# Tuning a minibinder against ribosomal protein uL6

The target is large ribosomal subunit protein uL6 from Planctomycetota: MSRLGKKPVAIPEKVTISVTNGVINVEGPLGKLSYEHRPEVSVTVNSDSNEVVVAAASDSRESKAFHGLTRALVSNMLEGVSKGYEKRLEIVGVGYLAAIAGDILQMRVGYANEIHKKIPADLTVTCPDQTHVLIKGIDKQRVGQFAAECRSARKPEPYKGKGVRYQGELIKLKPGKAASK

The starting design is a 94-residue minibinder: DDEDEDEYMEKLVDLIVELLNYYMENGEIPDDEKEKLKKYGLDFSGLDGDYEKITKQMIKQVEEMKKKYSSEKAQKDLDLILELLKEYLKIIQQ

Structure prediction before any mutation:
Amino acid sequence: MSRLGKKPVAIPEKVTISVTNGVINVEGPLGKLSYEHRPEVSVTVNSDSNEVVVAAASDSRESKAFHGLTRALVSNMLEGVSKGYEKRLEIVGVGYLAAIAGDILQMRVGYANEIHKKIPADLTVTCPDQTHVLIKGIDKQRVGQFAAECRSARKPEPYKGKGVRYQGELIKLKPGKAASK
Amino acid sequence: DDEDEDEYMEKLVDLIVELLNYYMENGEIPDDEKEKLKKYGLDFSGLDGDYEKITKQMIKQVEEMKKKYSSEKAQKDLDLILELLKEYLKIIQQ
Repeated sequence: MSRLGKKPVAIPEKVTISVTNGVINVEGPLGKLSYEHRPEVSVTVNSDSNEVVVAAASDSRESKAFHGLTRALVSNMLEGVSKGYEKRLEIVGVGYLAAIAGDILQMRVGYANEIHKKIPADLTVTCPDQTHVLIKGIDKQRVGQFAAECRSARKPEPYKGKGVRYQGELIKLKPGKAASK
Repeated sequence: DDEDEDEYMEKLVDLIVELLNYYMENGEIPDDEKEKLKKYGLDFSGLDGDYEKITKQMIKQVEEMKKKYSSEKAQKDLDLILELLKEYLKIIQQ
């Protein structure tokens, strides 16, 4: 499908991108990201059209596979340094709470001990209230990974939905012995 | 036989590429994609939510698969999968 390999990625306002010796450097209002791309892929910045073209260097299966990875990453880096990424978590359950202590996210999610997650230096984690966790960062994969780690601390259980969920996540509930409806 | 191995590995390459593209696009790995991987012996029970550890385990399991499959095409496909996973690991370890 030629449309994917040839569609440029637009450069957001206030963002600069350059490629030097195979290293993609992206800078924007929220910070800087870089990535050394694989030789199977070519990355070209078109300053006149304010776009980036990511193309497979050959027709090989290797080039096609790395093309998709690289194009997605370039798009993510451009958005990350301009608007950033966030994930929101909701903690559901009586007595389940979250709080920030220094660089530690503390979660009470029904175990005997609090769960402590060290907050990576490249992420901003806050609790708008005791039942919500807001995770922000410029690296989409890093934001998503931390959110998934927190969710996995106590996945929503299937009867009452108690646990840590992505905000807006649909939880399929099983009927209990006294199920209504 | 070698033809069955080749088809099996080709499907695995497609699944890994699909998984990595989804993860790059969405920042998460859906549970049903993990179940598909179990058919290929890639089981990540107990590692939910730790994408770095999941990726490292996938690398180890694919390295073990290289010891089991003999065809030249299967070896090339497994090498491609390893290169993709190692590049992905580099990205998430930043």

The target site has a hydrophobic patch (Y35, A65, F66, L69, A72, L73) bordered by charged R38, E40, R61 and E62, and a more polar stretch from K140 to K155. Binder helices 1 and 4 cover the patch, while helix 3 and the loop before it meet the polar stretch.

All structures here are predictions, and effects on binding are computed from their interfaces, not measured. Each step mutates the working design, meaning the best one so far.

## Helix 2 and the neighbors of target R61

The first step changes K to L at position 34, in binder helix 2, where the lysine has no stable target contact. The modelled interface improves, and L34 joins the working design. Leucine makes no lasting contact either, but binder D31 gains a salt bridge to target R151, binder Y88 settles against target L69, and binder Q94 hydrogen-bonds to target D139. The benefit is probably indirect, perhaps through a shift in how the binder's helices sit.

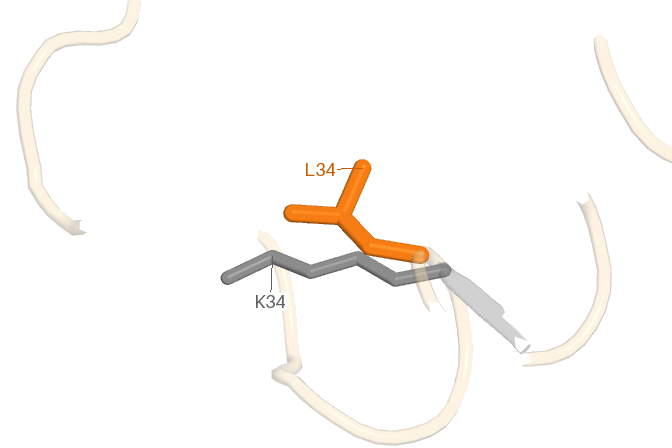
K to L at position 34, with the old side chain gray and the new one orange; target residues, blue in close-ups, are too distant to appear. In every panel, a dashed line is a polar contact in that particular model; the discussion ignores those that don't recur across predictions.

Next comes V to A at position 13, where the helix 1 valine rests against target R61. The variant scores level with the working design, so V13 stays. Alanine only grazes the arginine, suggesting that this packing contributes little.

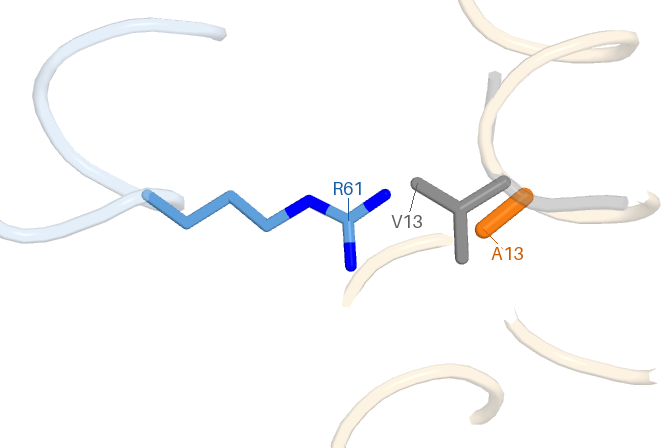
V to A at position 13, beside target R61.

In helix 4, K to Q at position 73 removes a positive charge near the likewise positive target R61. The mutation is computed to be neutral and is set aside. Glutamine has no persistent target contact, and any repulsion it relieves is probably small.

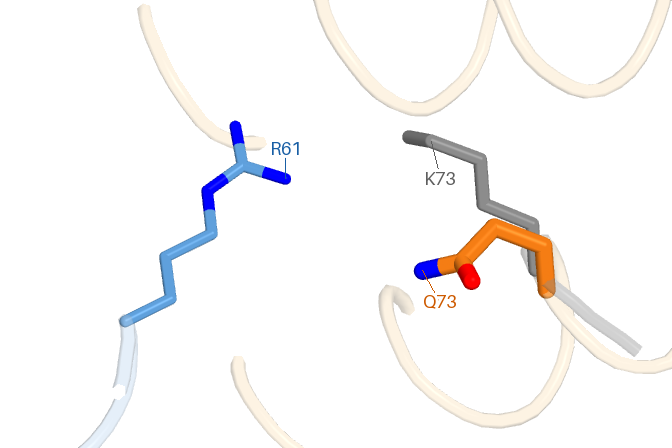
K to Q at position 73, with target R61.

## The loop before helix 3 and the end of helix 1

Binder D48 lies against target K155, forms a salt bridge with it, and has a backbone hydrogen bond with target S152. With D to Q at position 48, predicted binding is about the same, and D48 remains. Glutamine makes just a hydrogen bond to K155, so the charge pair appears replaceable.

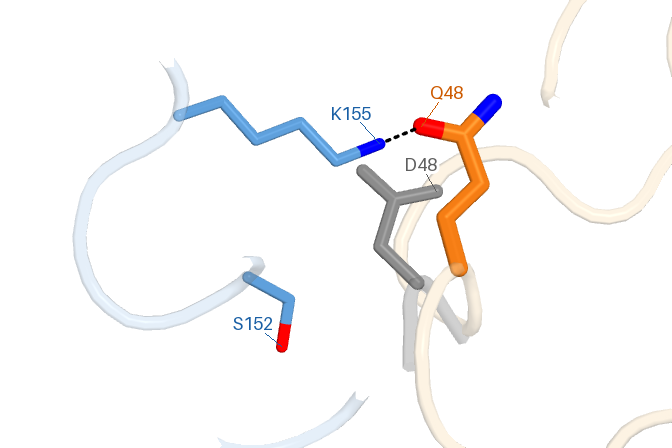
D to Q at position 48, near target S152 and K155.

M to W at position 24 enlarges a helix 1 residue that touches target L73 and Q141 and has a backbone hydrogen bond with target N76. This variant is predicted to bind more weakly and is dropped. Tryptophan leans on target L69 instead, with backbone bonds to N76 and Q141, while binder Y88 loses L69. The bulky ring may be crowding out its neighbor.

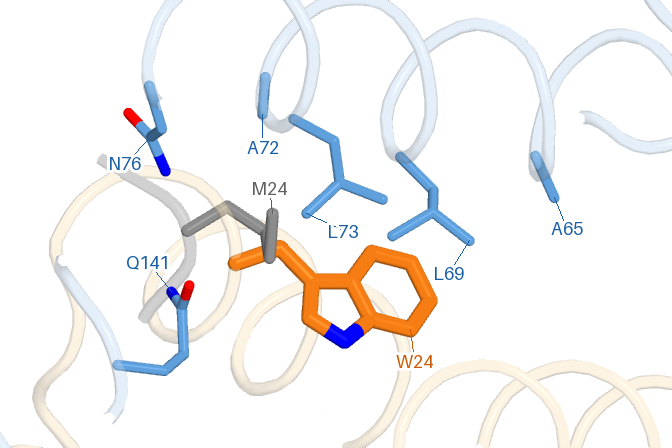
M to W at position 24, among target L69, A72, L73, N76 and Q141.

G to E at position 49 adds a side chain to a loop residue whose backbone hydrogen-bonds to target Q145. The modelled interface deteriorates, so glycine stays. Glutamate contacts target A148, S152 and K155 and forms salt bridges with R151 and K155. However, the Q145 bond disappears, as do binder D48's salt bridge and binder Y88's packing. The loop may need glycine's backbone freedom more than it needs new charge pairs.

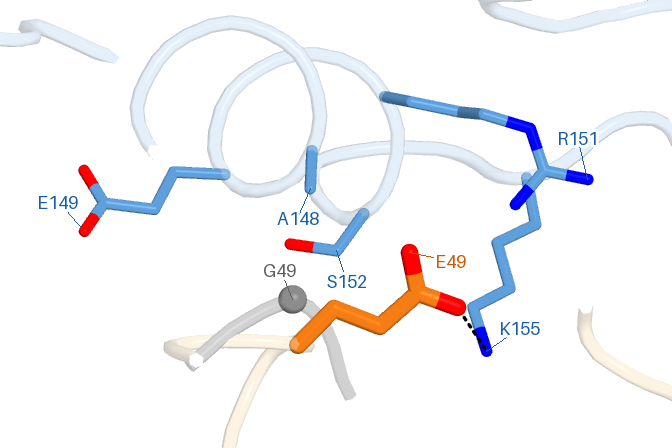
G to E at position 49, with target A148, E149, R151, S152 and K155.

E to D at position 25 shortens a helix 1 residue that has a backbone hydrogen bond with target K140. No real effect is predicted, and E25 is retained. Aspartate keeps the bond, as one might expect of a main-chain interaction.

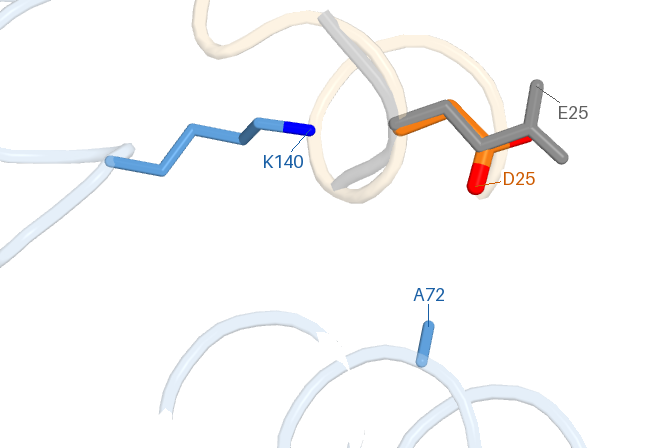
E to D at position 25, near target A72 and K140.

## Helix 4, the tail and the loop

Binder E87, in helix 4, hydrogen-bonds to target Y35, pairs with the charge of target R38, and lies against R38, F66 and L69. E to D at position 87 is computed to be unfavorable and is discarded. Aspartate keeps the Y35 bond and still touches R38 and F66, but the salt bridge goes, and both it and binder Y88 lose L69. Glutamate's extra methylene probably supplies the necessary reach.

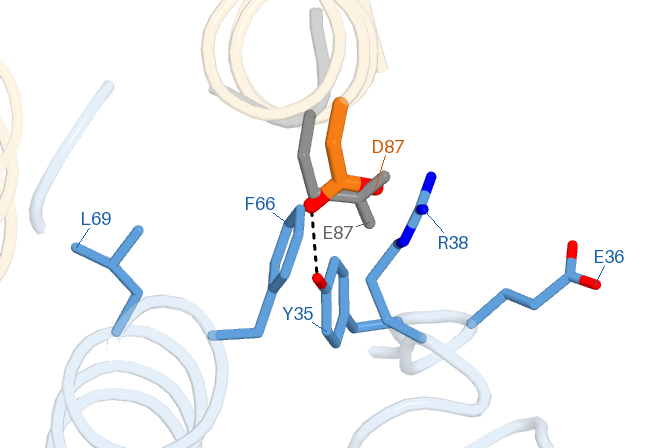
E to D at position 87, with target Y35, R38, F66 and L69.

At the binder's tail, Q to K at position 94 replaces the glutamine that hydrogen-bonds to target D139. The modelled interface is no better or worse, and the mutation is not kept. Lysine merely brushes target S34, D139 and R142, perhaps because a chain end is too mobile to hold a salt bridge.

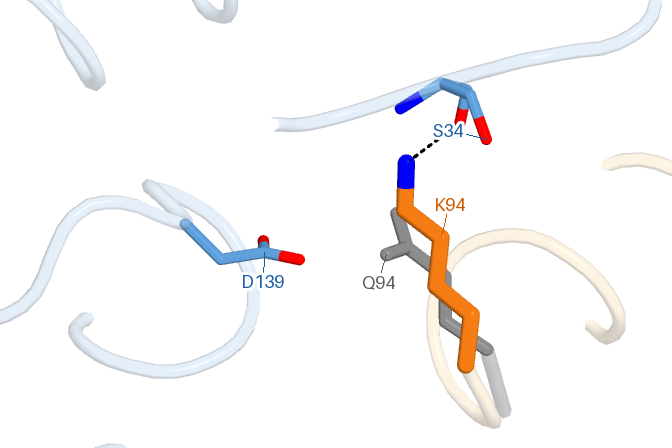
Q to K at position 94, near target S34 and D139.

Q to T at position 94 swaps the same D139 partner for a shorter polar residue. It scores on a par with the working design, which keeps Q94. Threonine hardly reaches target D139 and R142. The hydrogen bond looks dispensable, especially as it also vanishes in several neutral steps elsewhere.

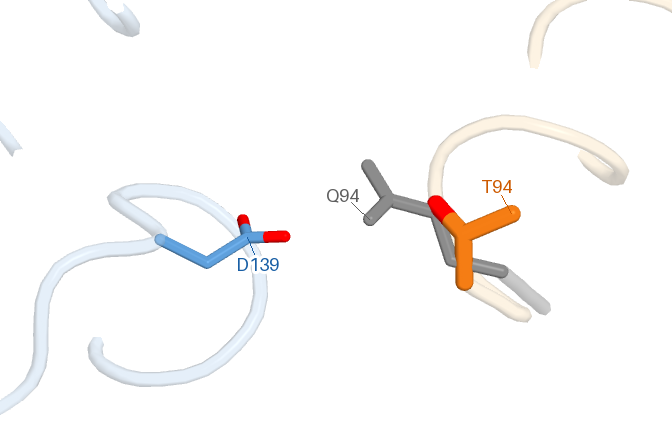
Q to T at position 94, beside target D139.

Back in the loop, D to Y at position 48 puts a ring where aspartate engages target S152 and K155. This is expected neither to help nor to hurt, so D48 stays. Tyrosine has only glancing contact with both, strengthening the inference that little depends on this side chain.

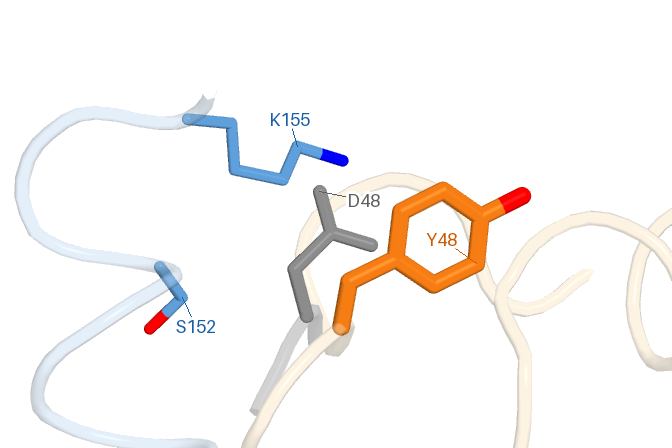
D to Y at position 48, with target S152 and K155.

E to H at position 83 removes a helix 4 acid that forms a salt bridge with target R38 but sits near the acidic target E40 and E62. Predicted binding holds steady, and E83 remains. Histidine hydrogen-bonds to E62 and rests on target E62 and F66. These contacts and reduced repulsion may offset the lost bridge.

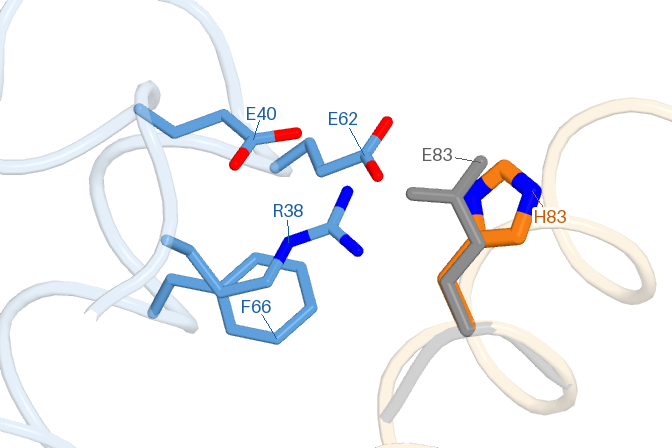
E to H at position 83, among target R38, E40, E62 and F66.

One turn away, L to F at position 80 enlarges a side chain lying against target R61 and E62. The variant is predicted to bind more tightly and becomes the working design. Phenylalanine keeps both contacts and reaches target A65, so its flat ring probably covers this surface more fully. Meanwhile, R61 loses its packing with binder V13, its salt bridge with binder D14 and its closeness to positive binder K73, a rearrangement that may also matter.

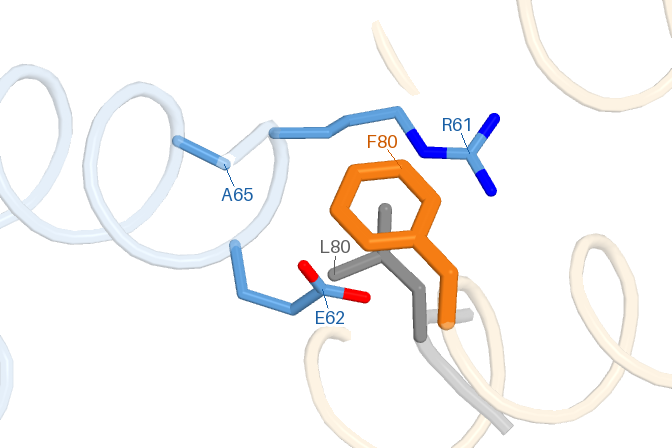
L to F at position 80, with target R61, E62 and A65.

## Across helices 1 to 3

K to E at position 53 reverses a helix 3 charge that has no regular target partner. The result is computed to be neutral, leaving the working design with just L34 and F80 as mutations. Glutamate finds no partner either, which likely explains the indifference.

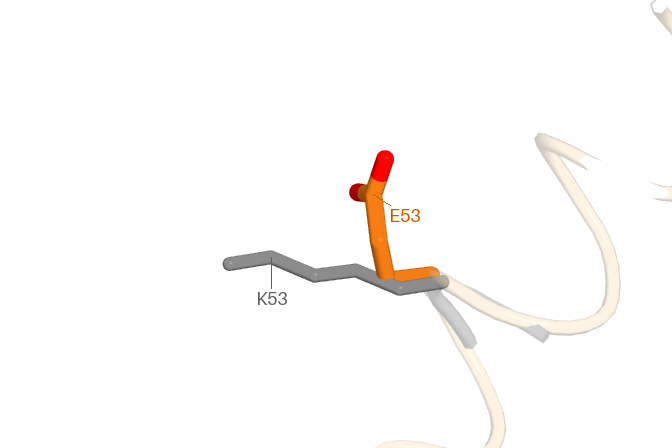
K to E at position 53, with no target residue near enough to show.

M to V at position 24 shrinks the residue that touches target L73 and shares a backbone bond with target N76. It scores about even, and methionine stays. Valine contacts target L69, A72 and L73, with backbone bonds to N76 and Q141, and binder L84 picks up target A65. Taken with the tryptophan result, this suggests the position accepts modest hydrophobic groups but has limited room.

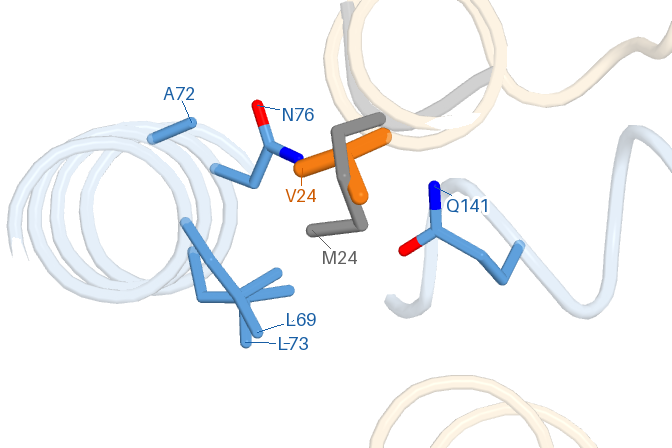
M to V at position 24, among target L69, A72, L73, N76 and Q141.

D to E at position 31 lengthens a helix 2 acid that forms salt bridges with target R151 and K155. The prediction is essentially unchanged, and D31 is retained. Glutamate makes both bridges too, probably because these long, flexible partners can adjust.

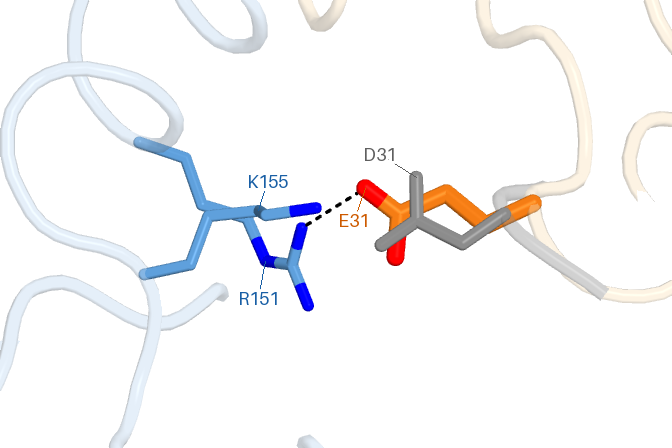
D to E at position 31, beside target R151 and K155.

## The whole interface

The best design combines K to L at position 34 with L to F at position 80, and its modelled interface scores far above the starting one: DDEDEDEYMEKLVDLIVELLNYYMENGEIPDDELEKLKKYGLDFSGLDGDYEKITKQMIKQVEEMKKKYSSEKAQKDLDFILELLKEYLKIIQQ

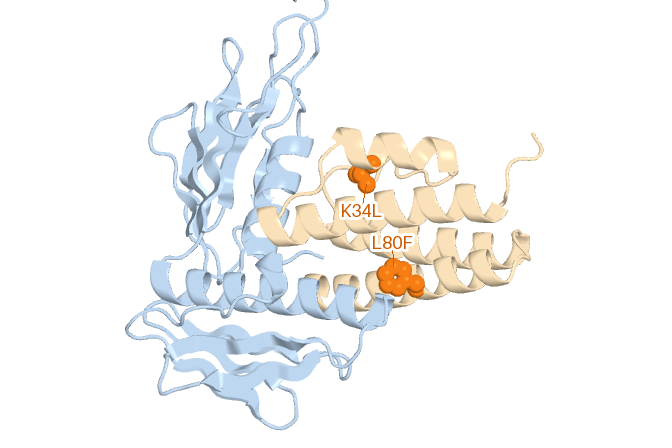
The final complex, with the target pale blue, the binder pale orange, and binder L34 and F80 as orange spheres.

The predictions favor hydrophobic coverage of the target's patch by binder M24, F80, L84, Y88 and I91, though L84, Y88 and I91 are untested. They prefer phenylalanine to leucine at position 80, and a moderate side chain such as methionine or valine at 24. Away from the contact surface, they prefer leucine to lysine at 34.

Around that core, they favor glutamate at binder position 87, long enough to pair with target R38, and glycine at binder position 49, by target Q145. Either acid at position 31 suits target R151 and K155. Binder positions 13, 25, 48, 53, 73, 83 and 94 tolerate the replacements tried, without gain.

The models argue against tryptophan at 24, glutamate at 49 and aspartate at 87. Each also separates binder Y88 from target L69, so that contact seems worth preserving, although no step isolates its contribution.